Shaping a minibinder against a Moellerella wisconsensis thioesterase

The surface this binder covers is made of helices, strands and loops, with hydrophobic side chains lying among charged ones. It belongs to a 4-hydroxybenzoyl-CoA thioesterase family protein from Moellerella wisconsensis. All structures and outcomes here come from computation, and none from measurement.

The target sequence is: MASQIKVIGYHIDVFGHVNNARYLEFYEMERWAWLDKNQLKEWMMQNKIAMVAVNINVNYRIGAILGDQLTISSSIQKIGQKSAICYQQITRERNQTKELVSDAAITFVFIDLITNKALPITDKLRQILDLNDEN

The starting binder, with 63 residues and three helices, is: SDEVEEELVRKIRAIYSEIGVDVSEEQARSKLRRHYALARRYYGEGMSLEEAMILMLLWSLPS

Computed backbone of the complex, before any changes:
Amino acid sequence: MASQIKVIGYHIDVFGHVNNARYLEFYEMERWAWLDKNQLKEWMMQNKIAMVAVNINVNYRIGAILGDQLTISSSIQKIGQKSAICYQQITRERNQTKELVSDAAITFVFIDLITNKALPITDKLRQILDLNDEN
Amino acid sequence: SDEVEEELVRKIRAIYSEIGVDVSEEQARSKLRRHYALARRYYGEGMSLEEAMILMLLWSLPS
Repeated sequence: MASQIKVIGYHIDVFGHVNNARYLEFYEMERWAWLDKNQLKEWMMQNKIAMVAVNINVNYRIGAILGDQLTISSSIQKIGQKSAICYQQITRERNQTKELVSDAAITFVFIDLITNKALPITDKLRQILDLNDEN
Repeated sequence: SDEVEEELVRKIRAIYSEIGVDVSEEQARSKLRRHYALARRYYGEGMSLEEAMILMLLWSLPS
């Protein structure tokens, strides 16, 4: 699953590159779009479970510029006992070459909204996460 | 209502405390208002309290 954004003047800082804060916004928008299209959202709402990001590690590798067409993608990289890692990438195409503009690792946990306690990632939840990782 | 907002602020703080992050009332309120506006843009009006909590906390970054 991926989102597309064209770089316009709104995104550009004084040095002619996309501001780092804009990359974080692009990542967040892609996560919302990803969640909107899959079973995980419905399962969490039915079971009163929240997904909470506890950390993000972002790499800014190439300064995107005006007119670049950015593709933002998401996948589940690792599923532990009580946390998981979502890996996100931003790529651009230039002269038919795909370049890695940025990537990010988001660590998240699931919280029971009734008890406010962190939940283990059970086999059922692993199965749902694996299904949502498919395009 | 203001009472619903205060309940959500307390809930957000409790959830972040569970994962070891101490957020102020002001920080929690800011997160609530920002993410609720975003959620409404995607899912429309008529959202329940629980739905708003789920969507607001999903993929949110600590800070």

Each design is made from the template, meaning the best design so far, and compared with it. Mutations are always in the binder, and residues of the target are marked as such.

Is I to L at position 15 expected to increase the binder's affinity for the target? No; a decrease is expected. In the first helix, I15 rests against target I111, whereas the mutant cannot be placed reliably on the target. The two side chains are equal in size, so shape probably matters here.

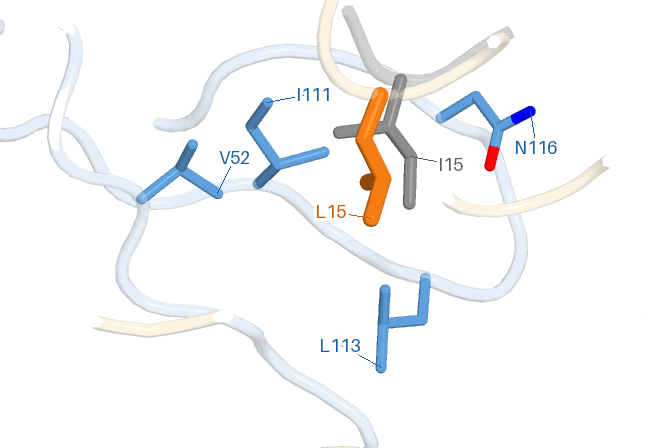
I to L at position 15, with the old side chain gray, the new one orange, and target V52, I111, L113 and N116 blue. In every panel, a dashed line is a polar contact in that particular model; a bond that most other predictions lack is treated as absent in the text.

Does E to D at position 50 undermine what the template does well? No, it is predicted to keep pace, and the template stays. E50, in the third helix, forms a salt bridge with target K48. The shorter aspartate has no lasting contact, which suggests that this bridge is dispensable.

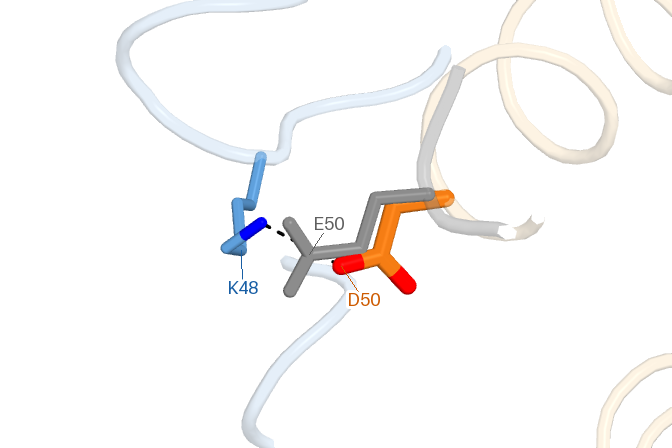
E to D at position 50, with target K48.

Does the design with K to A at position 11 show enhanced affinity over the template? No, predicted affinity is diminished. From the first helix, K11 lies against target L113 and hydrogen bonds to its backbone and to target N116. Alanine, short and nonpolar, keeps none of these contacts.

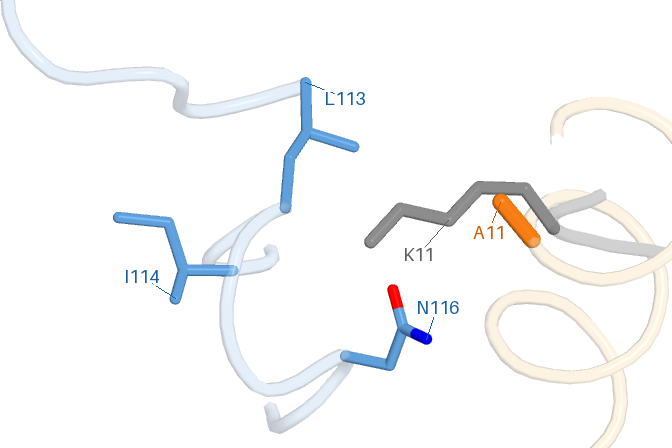
K to A at position 11, with target L113, I114 and N116.

Tighter or looser binding after Y to R at position 42 and L to Y at position 49? Neither, really, in the prediction, so the template stays. In the second helix, R42 keeps the tyrosine's contact with target W32 and adds a salt bridge to target D36. Position 49 has no steady partner before or after, while binder L55 loses target W32.

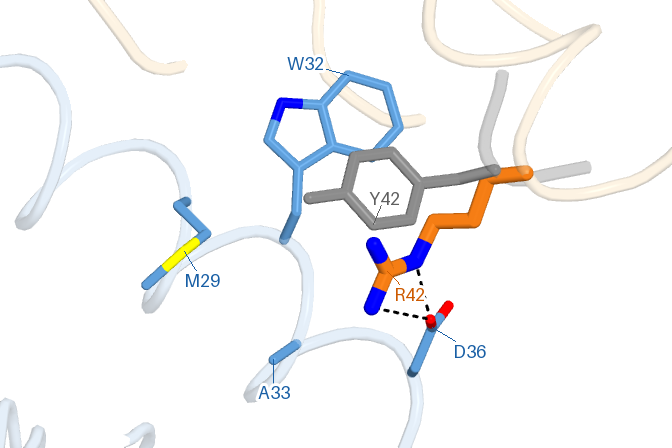
Y to R at position 42, with target W32 and D36.

Would K to L at position 11 with A to E at position 39 be a step backward? Yes, predicted binding worsens greatly, and no reliable complex emerges. Leucine cannot supply the lysine's side-chain hydrogen bonds, and glutamate puts a charge where A39 touches target W32. Either mutation could be responsible.

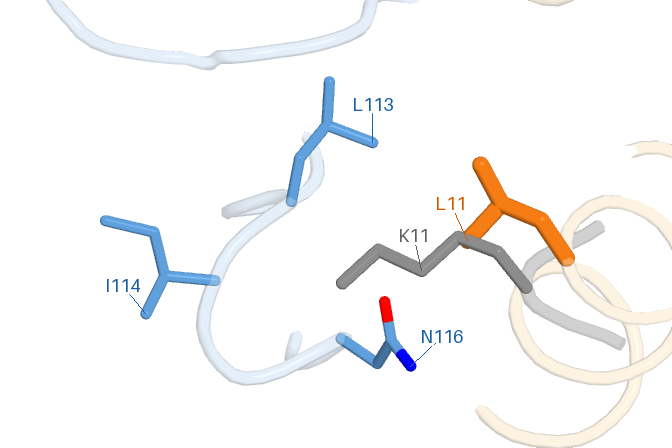
K to L at position 11, with target L113, I114 and N116.

Are E to R at position 18 and E to Q at position 50 expected to increase affinity? No; a decrease is expected. In the first helix, E18 touches target K117 and A118, hydrogen bonding to the latter's backbone. Arginine bonds to the backbone of target N116 instead and brings positive charge near target K117, a likely repulsion. Q50 also gives up the bridge to target K48.

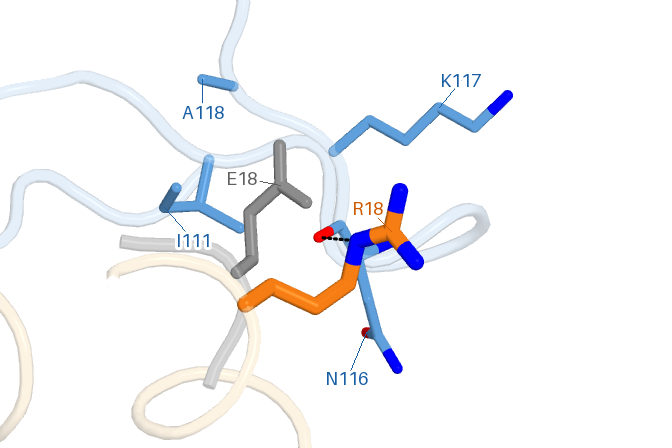
E to R at position 18, with target N116, K117 and A118.

Do I to F at position 15 and L to F at position 57 undermine the template? Yes, modelled binding suffers. Bulky rings replace I15, which meets target I111, and L57, which only grazes the target strand from A50 to A53. Crowding is possible, but the mutant's placement is too uncertain to tell.

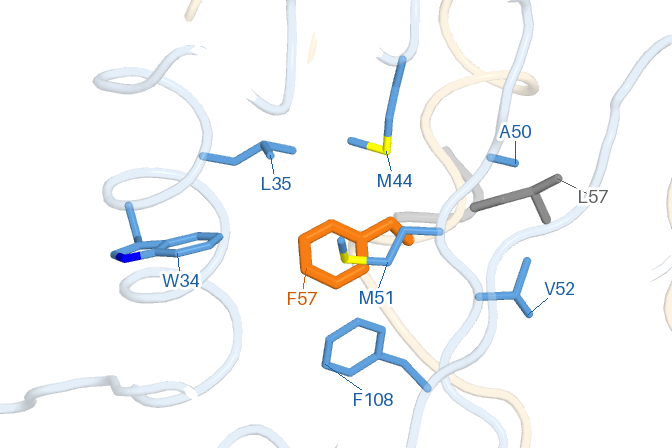
L to F at position 57, laid onto the template's pose, with target A50, M51 and V52.

Does Y to R at position 42, on its own, enhance affinity? Yes, predicted affinity is enhanced, and this becomes the template. Arginine seems to suit this spot because it can lie against target W32, as tyrosine does, while its charged tip pairs with target D36. Binder L57 also gains a backbone hydrogen bond with target A53. The earlier mutation at position 49 apparently masks this benefit.

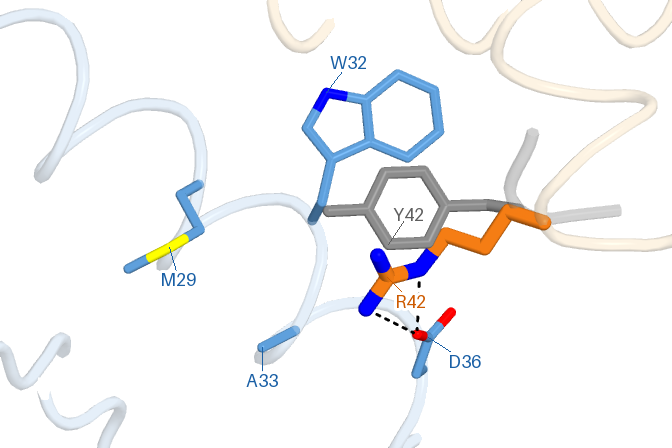
Y to R at position 42, with target M29, W32, A33 and D36.

Tighter or looser binding after L to M at position 55 and S to M at position 60? Much looser, by prediction. In the third helix, L55 nestles among target W32, L35 and K41, but methionine keeps only W32. Loop position 60 just brushes target A53 either way. The lost packing may contribute, as may the loss of binder L57's backbone bond.

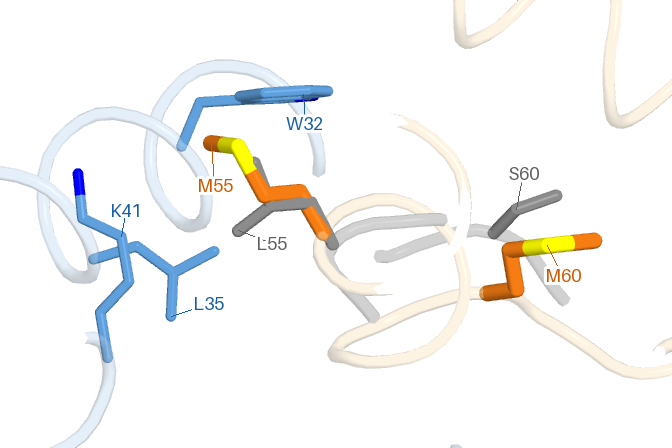
L to M at position 55 and S to M at position 60, with target W32, L35 and K41.

Would I to V at position 19 with W to F at position 59 be a step backward? No, it is a predicted step forward and the new template. In the first helix, V19 retains target V54 and adds target V109. In the third, F59 keeps target R31, W32 and L35 while trading target W34 for E28. Smaller hydrophobic side chains may settle in better, though neither mutation can take the credit alone.

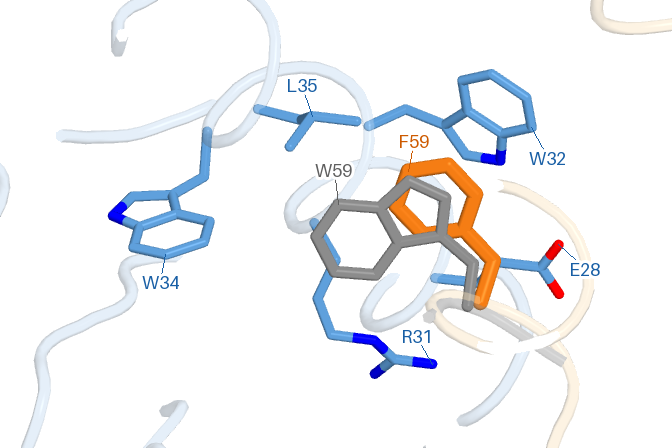
W to F at position 59, with target E28, R31, W32, W34 and L35.

Is M to L at position 53 expected to increase affinity? No; a large decrease is expected. M53, in the third helix, only skims target L113, and leucine has no steady contact. Binder L58 loses target F108, but such small shifts do not explain the size of the drop.

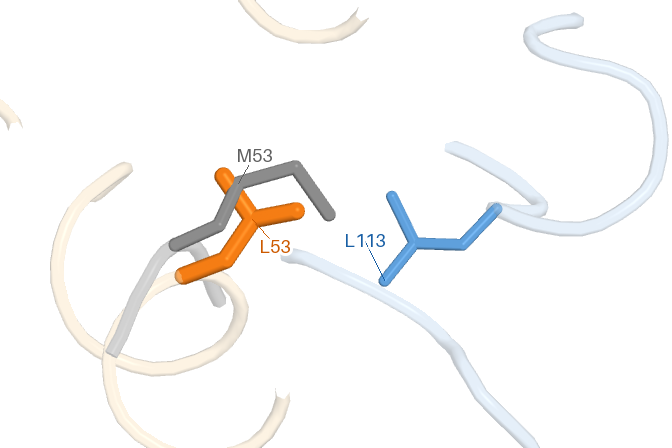
M to L at position 53, with target L113.

Does I to F at position 15, by itself, undermine the template? Yes, severely, in the prediction. The ring keeps the isoleucine's partners, target I111 and N116, and adds target L113. However, binder K11 loses its packing against target L113 and its hydrogen bond to target N116, and E18 loses a salt bridge to target K117. The extra bulk seems to displace useful neighbours.

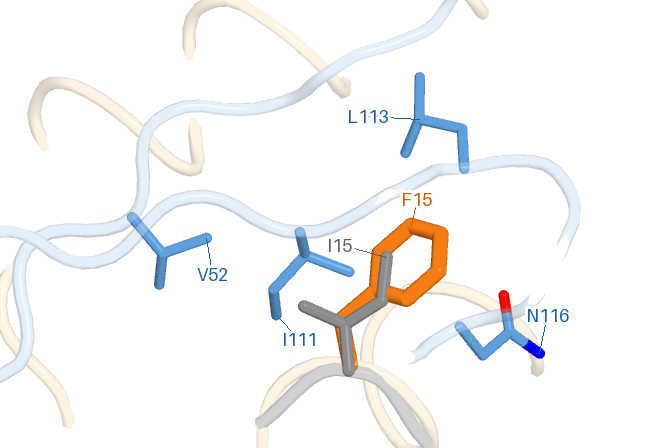
I to F at position 15, with target I111, L113 and N116.

Does the design with V to M at position 21 and F to Y at position 59 show enhanced affinity? No, computed affinity is diminished. In a loop, M21 leans on target V54, which valine scarcely reaches, and Y59 keeps the phenylalanine's partners. The contacts leave the decline unexplained.

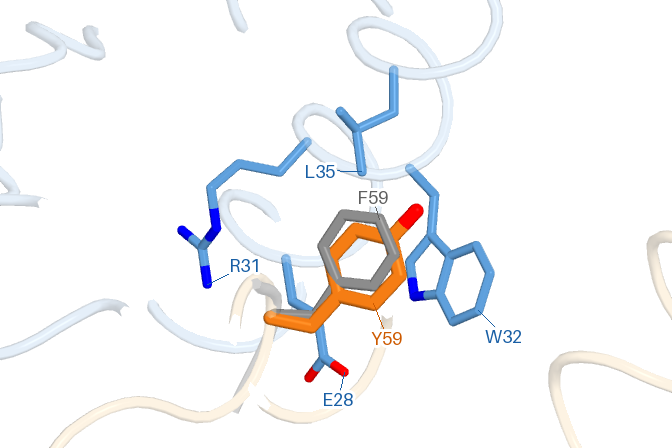
F to Y at position 59, with target E28, R31, W32 and L35.

Tighter or looser binding after I to F at position 54? Looser, as modelled. In the third helix, I54 fits among target M44, M45 and L113. The ring exchanges target L113 for A50, while binder Y43 and L55 lose target K41 and E50 loses its bridge. It is probably too large for this space.

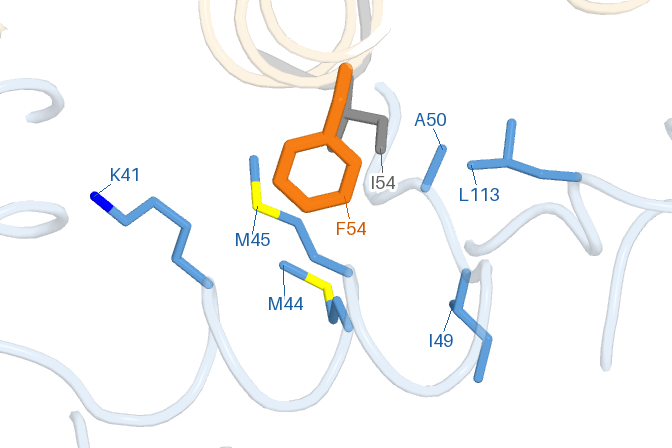
I to F at position 54, with target M44, M45, A50 and L113.

Would M to L at position 53 with L to F at position 57 be a step backward? Yes, predicted binding worsens. F57 keeps the leucine's contact with target V52 and backbone bond to target A53, and adds target A50. L53 loses its light touch on target L113 and is unfavorable alone, so the ring need not be at fault.

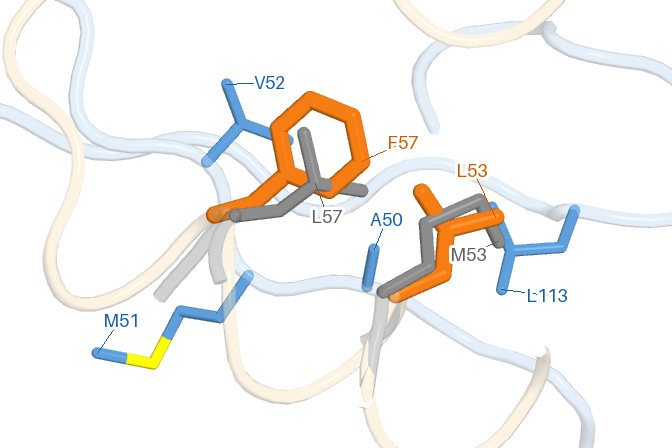
M to L at position 53 and L to F at position 57, with target A50, V52 and L113.

Are R to I at position 42 and L to M at position 61 expected to increase affinity? No; a decrease is expected. I42 still meets target W32 but cannot form the salt bridge to target D36, and binder Y43 loses its hydrogen bond there too. In the tail, M61 extends the leucine's contact with target I56 across target A53, V54 and N55. The lost polar contacts plausibly outweigh this added packing.

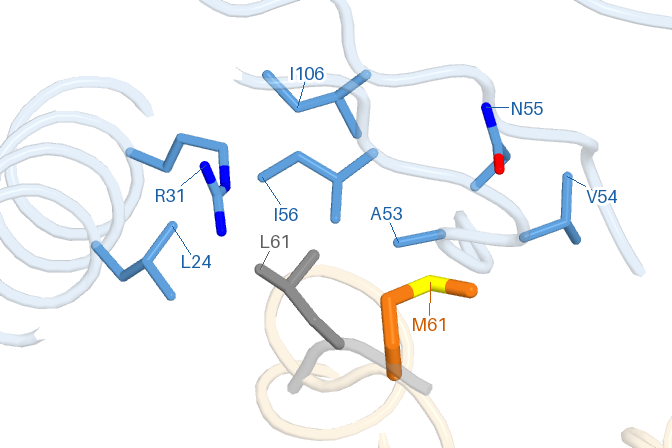
L to M at position 61, with target A53, V54, N55 and I56.

Do E to D at position 18 and L to P at position 58 undermine the template? Yes, predicted binding falls sharply. D18 keeps the salt bridge and hydrogen bond but no longer rests against target A118. P58 still touches target L35 and M51, yet loses target F108 and the backbone bond to target M51. Proline lacks an amide hydrogen and tends to distort helices, making it the likelier cause.

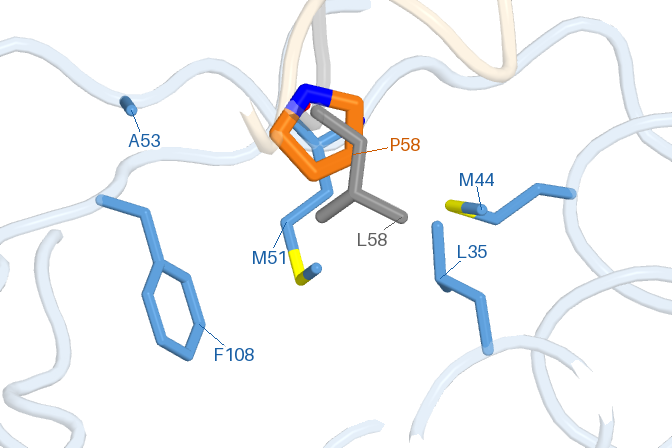
L to P at position 58, with target L35, M51 and F108.

Does the design with V to A at position 21 and H to Y at position 35 show enhanced affinity? Yes, predicted affinity is enhanced, and both mutations are kept. A21 gives up a faint contact with target V54. In the second helix, Y35 exchanges the histidine's hydrogen bond to target E28 for contact with target W32. Aromatic packing may explain the gain, but the two mutations are not tested separately.

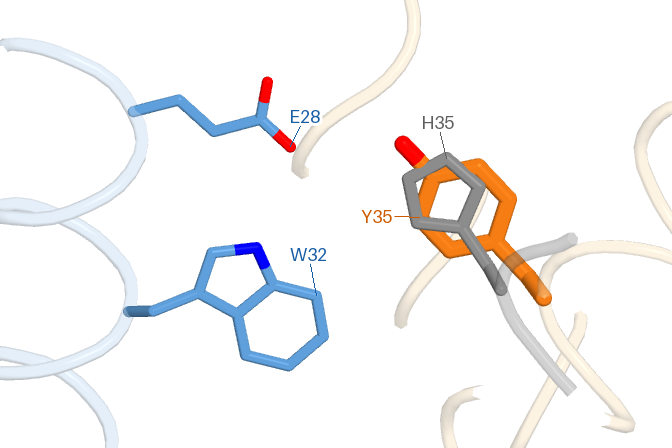
H to Y at position 35, with target E28 and W32.

This last design is the best overall and is predicted to bind far better than the start. It carries I to V at position 19, V to A at 21, H to Y at 35, Y to R at 42 and W to F at 59.

Its sequence is: SDEVEEELVRKIRAIYSEVGADVSEEQARSKLRRYYALARRRYGEGMSLEEAMILMLLFSLPS

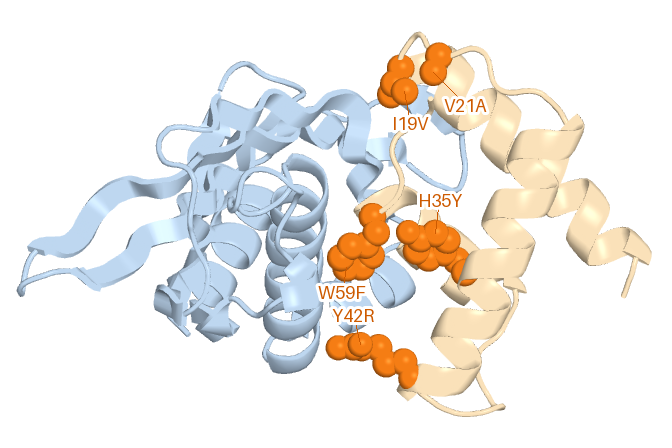
The final complex, with the target pale blue, the binder pale orange and the mutated side chains as orange spheres.

What does this target want from a binder? Around target W32, the predictions favor aromatic side chains at binder positions 35, 43 and 59, leucine at 55, and an arginine at 42 that also pairs with target D36. Along the target's strands and nearby methionines, they favor aliphatic residues such as V19, I54, L57, L58 and L61, with backbone hydrogen bonds from 57 and 58. Beside the target stretch from I111 to A118, they favor a hydrogen-bonding lysine at 11, isoleucine at 15 and glutamate at 18.

The predictions argue against rings at 15 or 54, alanine at 11, and leucine at 15 or in place of M53. Less certainly, since these come from paired mutations, they also disfavor positive charge at 18 and proline at 58. A side chain that touches more of the target can still lower predicted affinity, so what its neighbours lose deserves as much attention as what it gains.